Side-chain swaps in a nanobody against Heyndrickxia 6-phosphogluconolactonase

The starting nanobody sat against a mostly helical surface of Heyndrickxia 6-phosphogluconolactonase. All structures and outcomes here were computed, and no affinity was measured.

Target: MQVGEFAKLVNASKDTIRHYEEMKLLKPKWNKNRKDYQEKEVNDFQVIIELKEMGLSLKDIQLLFELKEKVGCGQVELFQGVYKKLIDQLDAVQKEEEILRRRKQALETQAKIIKGYL

Starting binder, numbered sequentially: QVQLVESGGGSVQAGGSLRLSCAASGYTSSIRIMGWFRQAPGKEREGVAALYVKNGITYYADSVKGRFTVSLDNAKNTVYLQMNSLKPEDTALYYCAARELLAFGNLNDKLYQYWGQGTQVTVSA

The binder's CDR2 lay along the target's Glu39, Asn43, Gln46 and Glu53, while Arg32 in CDR1 formed a salt bridge with target Glu50. CDR3 covered greasier ground, including target Val47, Met54, Leu78, Phe79 and Val82. Each variant was built on the best design so far, called the template. Swapped residues always belong to the binder.

1. Tyrosine 52 to arginine in CDR2, compared with the template, produced looser predicted binding. The ring had rested against target Gln46. The variant could not be placed reliably, so no new contacts were available to explain the drop.

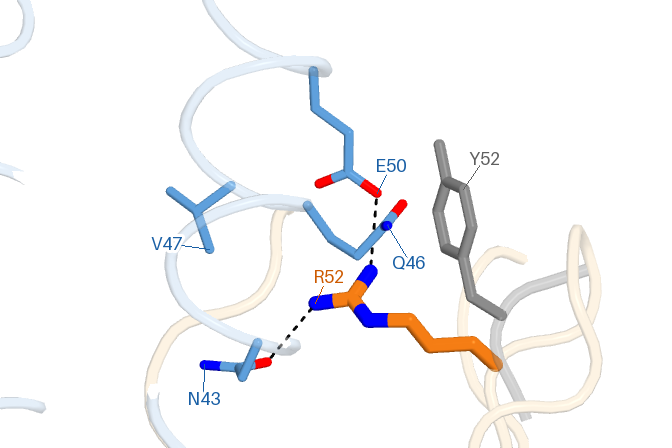
Tyrosine 52 to arginine near target Gln46 and Glu50, with the old side chain gray, the new one orange and target residues blue. Here and below, any dashes link polar atoms that lie close in one sampled model; the text counts only contacts that most of the models share.

2. The leucine 102 to alanine variant showed greatly reduced predicted binding. This CDR3 leucine had leaned on target Glu50 and Met54, and the complex became uncertain without it. A methyl group was probably too small to cover that surface.

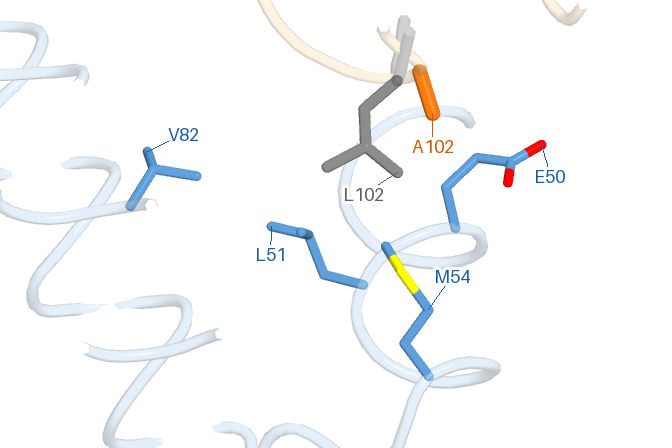
Leucine 102 to alanine near target Glu50, Leu51 and Met54.

3. When introduced into CDR2, asparagine 55 to serine impaired predicted binding. Serine kept the hydrogen bond to target Gln46, but backbone bonds from binder Tyr60 to target Glu39 and binder Ala103 to target Glu50 disappeared. The shorter side chain may have shifted how the nanobody sat.

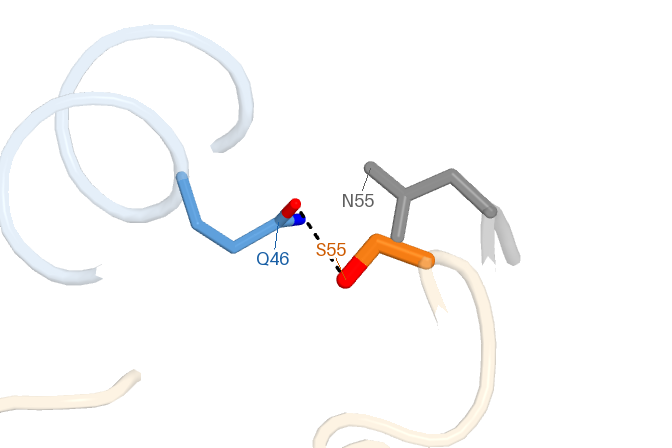
Asparagine 55 to serine beside target Gln46.

4. Tyrosine 52 to arginine, with asparagine 106 to leucine and leucine 107 to tyrosine in CDR3, produced tighter predicted binding and became the template. Arg52 still lay against target Gln46 and added a salt bridge to Glu50. Leu106 traded a hydrogen bond with target Asn43 for packing, and Tyr107 grazed target Glu39, although binder Lys65 lost its salt bridge there. Since arginine alone had fared worse, the gain apparently needed one or both CDR3 swaps.

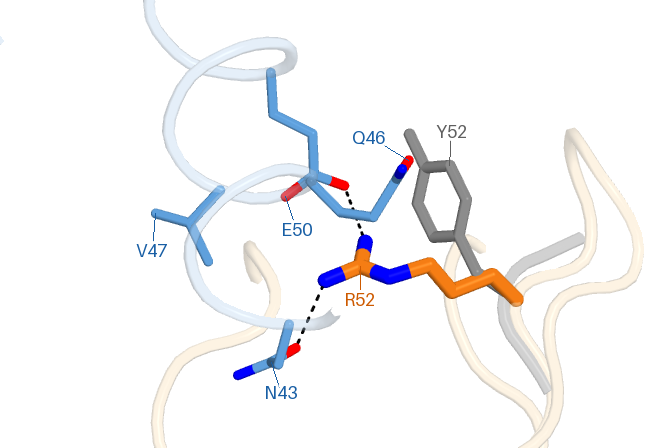
Tyrosine 52 to arginine near target Asn43, Gln46 and Glu50.

5. The variant with arginine 52 to threonine, isoleucine 57 to serine and leucine 106 to tyrosine showed sharply reduced predicted binding. Threonine could not replace the salt bridge to target Glu50, and serine offered little to Leu9, Val42 and Gln46, where Ile57 had nestled. Tyrosine added bulk by target Asn43. With no dependable modelled complex, the blame could not be divided.

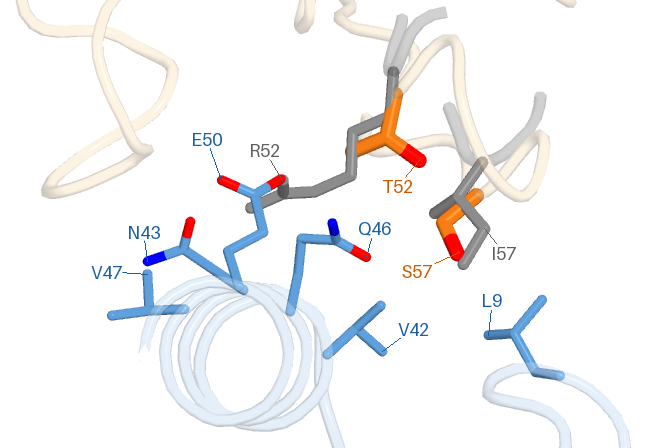
Arginine 52 to threonine and isoleucine 57 to serine near target Val42, Gln46 and Glu50.

6. When introduced together into CDR3, phenylalanine 104 to tyrosine and glycine 105 to lysine severely impaired predicted binding. Phe104 had sat against target Val47 and Val82, with Gly105 brushing Cys73. The new arrangement was uncertain, but a buried hydroxyl or a long charged chain in place of glycine could each have been costly.

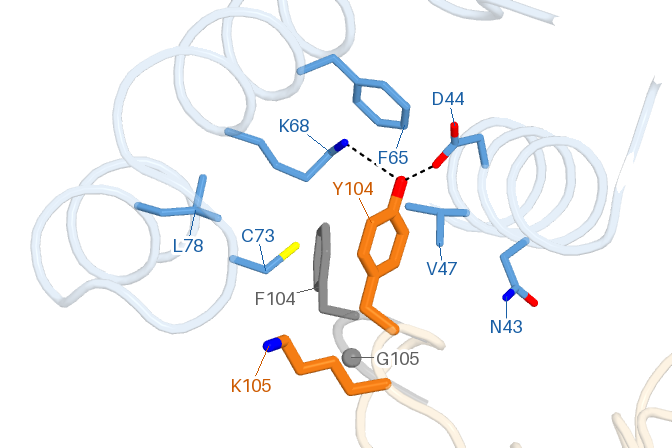
Phenylalanine 104 to tyrosine and glycine 105 to lysine near target Val47, Lys68 and Cys73.

7. Phenylalanine 104 to histidine, compared with the template, gave looser predicted binding. Histidine hydrogen-bonded to target Asp44 and touched Val47, Phe65, Lys68 and Cys73, but no longer reached Val82. Binder Ala103 also lost its backbone bonds to target Asn43 and Glu50. The smaller, more polar ring seemed a poorer anchor despite its new partners.

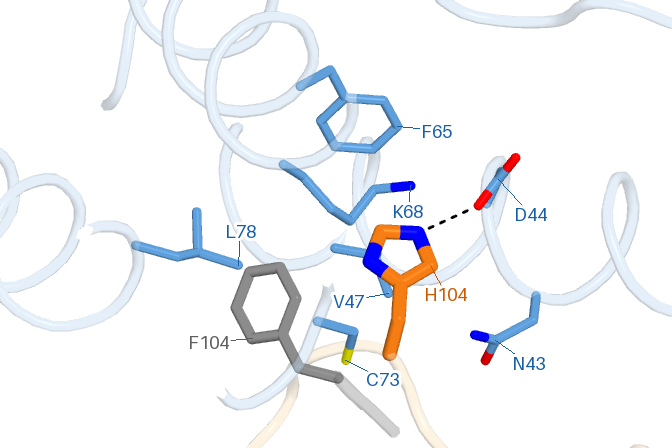
Phenylalanine 104 to histidine near target Asp44, Val47 and Phe65.

8. The variant with arginine 52 to tyrosine and leucine 102 to phenylalanine showed roughly unchanged predicted binding, so the template stayed. Tyr52 met target Glu50 with a hydrogen bond instead of a salt bridge. Phe102 kept leucine's partners and added target Val47 and Val82, while binder Ile57 slipped off Val42 and Gln46. Gains and losses may have cancelled.

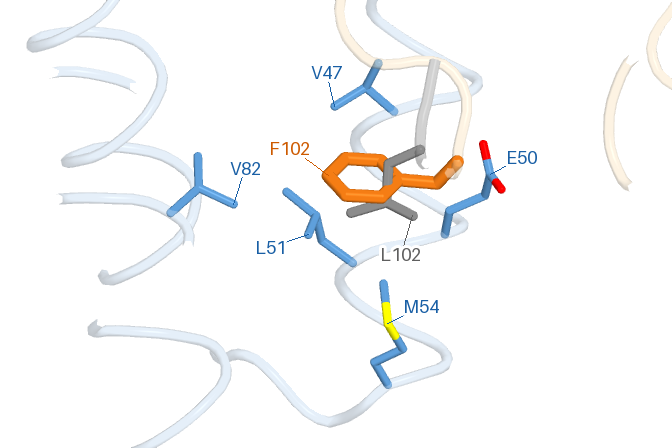
Leucine 102 to phenylalanine near target Val47, Leu51, Met54 and Val82.

9. When combined, isoleucine 57 to glycine, leucine 106 to arginine and leucine 111 to proline badly impaired predicted binding. The old side chains had supplied nonpolar contact: Ile57 around target Val42, Leu106 at Asn43, and Leu111 of CDR3 at Phe79. No trustworthy placement emerged. Lost packing or a distorted loop could have been responsible.

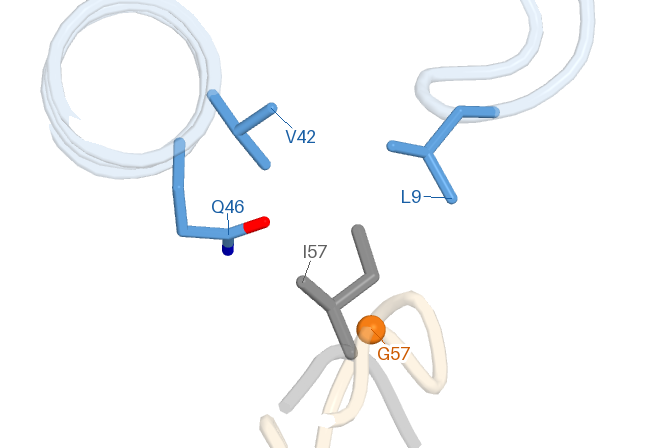
Isoleucine 57 to glycine near target Leu9, Val42 and Gln46.

10. Asparagine 55 to tyrosine produced looser predicted binding than the template. The longer side chain hydrogen-bonded to target Glu53 instead of Gln46. Taken with the serine result, this suggested that asparagine's particular reach mattered more than simply having a hydrogen bond.

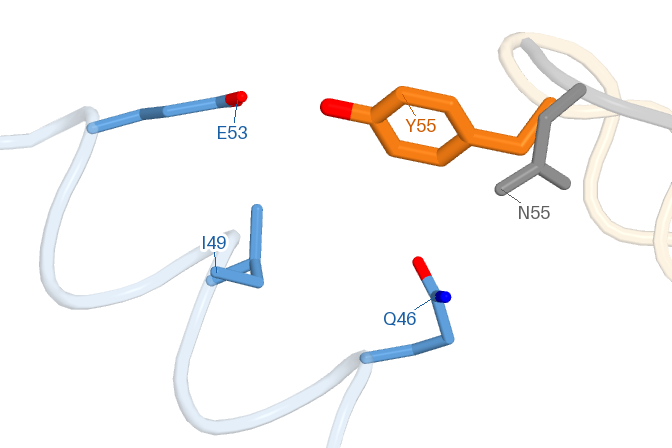
Asparagine 55 to tyrosine near target Gln46 and Glu53.

11. The variant with arginine 32 to asparagine and leucine 102 to proline showed heavily reduced predicted binding. Asn32 replaced the salt bridge to target Glu50 with a hydrogen bond. Pro102 only skimmed Glu50 and left Leu51 and Met54, though binder Phe104 picked up target Phe65. The earlier alanine result made losing leucine the likelier cause, without proving it.

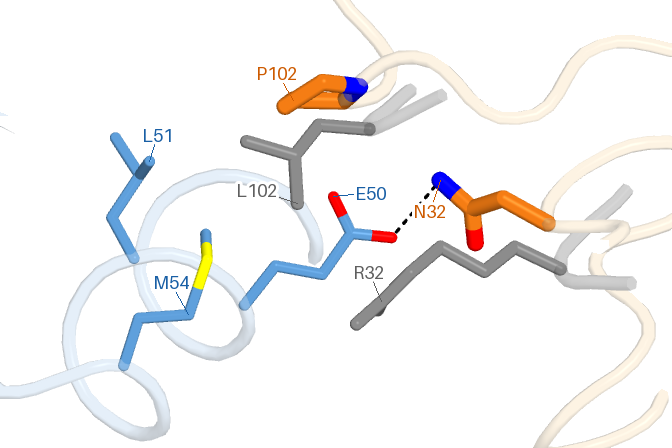
Leucine 102 to proline and arginine 32 to asparagine near target Glu50, Leu51 and Met54.

12. When introduced together, arginine 32 to glutamine and leucine 106 to isoleucine impaired predicted binding. Gln32 found no lasting partner, giving up the link to target Glu50. Ile106, which branches closer to the backbone, made only glancing contact with target Asn43, and binder Tyr59 left target Val42. Either swap could have contributed.

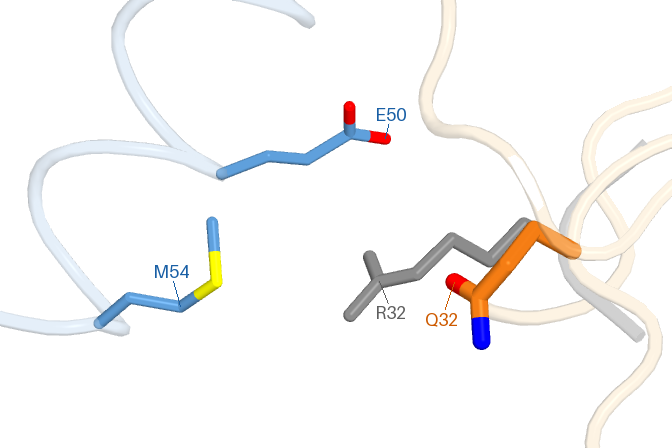
Arginine 32 to glutamine near target Glu50 and Met54.

13. Arginine 32 to asparagine with phenylalanine 104 to tryptophan produced tighter predicted binding, and both were carried forward. Asn32 again hydrogen-bonded to target Glu50. Trp104 kept target Val47 and Val82 and extended to Leu64, Phe65, Lys68, Cys73 and Leu78. Binder Asn108 gained a bond to the backbone of target Gly74, while binder Leu102 left Met54. The larger ring plausibly filled a hydrophobic pocket better, although neither swap was tested alone.

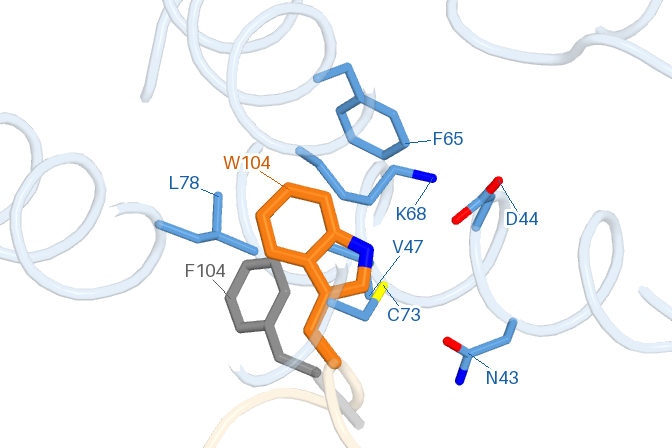
Phenylalanine 104 to tryptophan near target Val47, Phe65, Lys68 and Leu78.

14. The variant with glycine 105 to alanine and leucine 106 to methionine showed much reduced predicted binding. Both positions touched the target only lightly before and after, around Asn43 and Cys73, so their own contacts explained little. Elsewhere, binder Trp104 lost target Leu64, Ile57 lost target Leu9, and Asn108 lost its bond to target Gly74. The loop may have depended on a backbone shape that glycine allows.

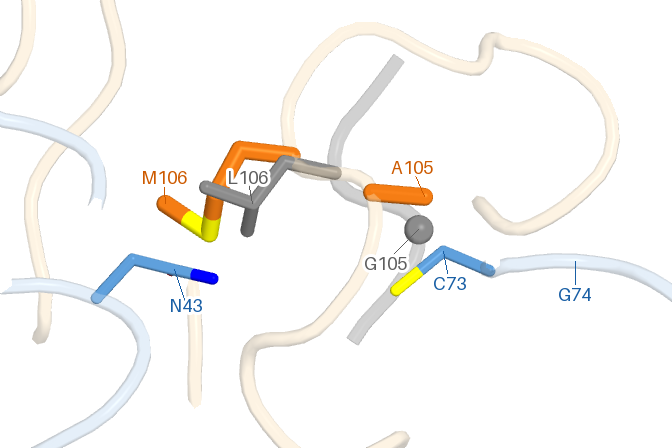
Glycine 105 to alanine and leucine 106 to methionine near target Asn43, Cys73 and Gly74.

15. When introduced into CDR3, alanine 103 to glycine improved predicted binding, giving a new template. The backbone bonds to target Asn43 and Glu50 survived. Binder Arg52 gained a hydrogen bond to Asn43, while binder Tyr107 lost one to target Glu39. Removing the methyl group perhaps let the loop and the arginine settle more comfortably.

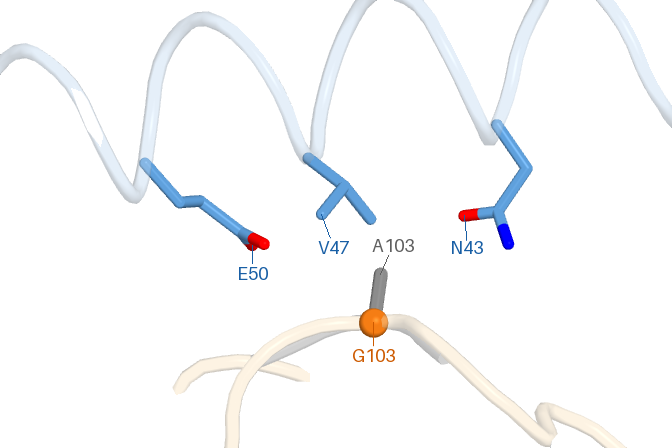
Alanine 103 to glycine near target Asn43, Val47 and Glu50.

16. Isoleucine 57 to leucine, tyrosine 59 to valine and glycine 103 to arginine together produced far looser predicted binding. Ile57 and Tyr59 of CDR2 had covered target Glu39, Val42, Asn43 and Gln46 between them. Valine offered less surface, and arginine may have crowded the backbone bonds at position 103. The modelled complex was too uncertain to separate these effects.

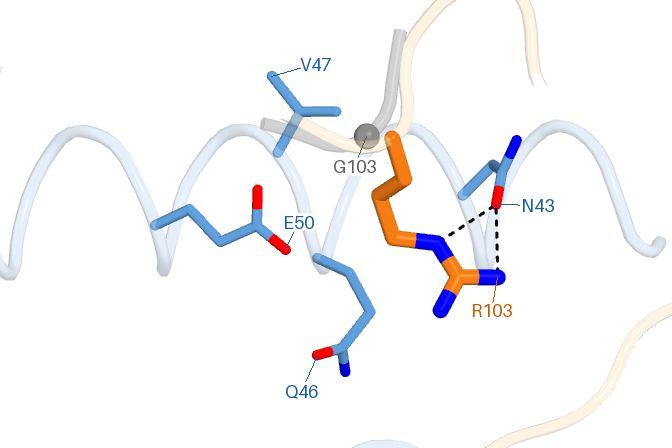
Glycine 103 to arginine near target Asn43, Val47 and Glu50.

The best design was variant 15, with far better predicted binding than the start and a confidently modelled interface. It carried Asn32, Arg52, Gly103, Trp104, Leu106 and Tyr107.

Final binder: QVQLVESGGGSVQAGGSLRLSCAASGYTSSINIMGWFRQAPGKEREGVAALRVKNGITYYADSVKGRFTVSLDNAKNTVYLQMNSLKPEDTALYYCAARELLGWGLYNDKLYQYWGQGTQVTVSA

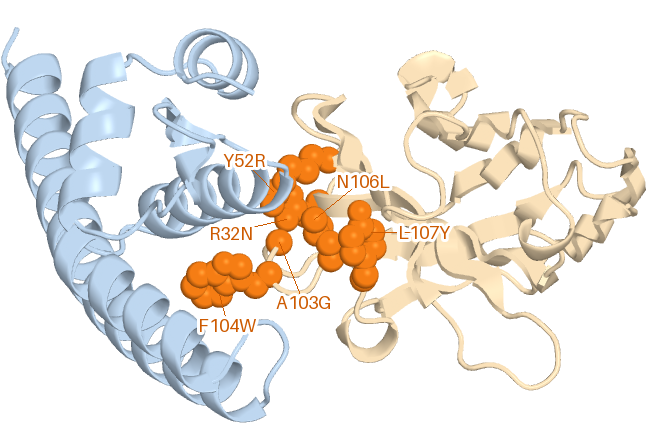
The final complex, with the target pale blue, the binder pale orange and side chains that differ from the start as orange spheres.

For this target, the predictions favored a large aromatic anchor at binder position 104, with tryptophan lying among target Val47, Leu64, Phe65, Leu78 and Val82 and hydrogen-bonding to Asp44. They favored glycine on either side of it and a substantial hydrophobic residue at 102. Target Glu50 was the polar hub, met by binder Asn32, Arg52 and the backbone of Gly103, though arginine at 52 was favored only alongside the swaps at 106 and 107.

Around that core, the best model kept binder Asn55 on target Gln46, Lys54 on Glu53, Ile57 and Tyr59 on Val42, Leu106 on Asn43, and Leu101 and Leu111 on Phe79. The predictions argued against alanine at 102, histidine at 104, and serine or tyrosine at 55. Proline in CDR3, side chains at 105, arginine at 103 and small residues at 57 also looked risky, but were only tried in combinations.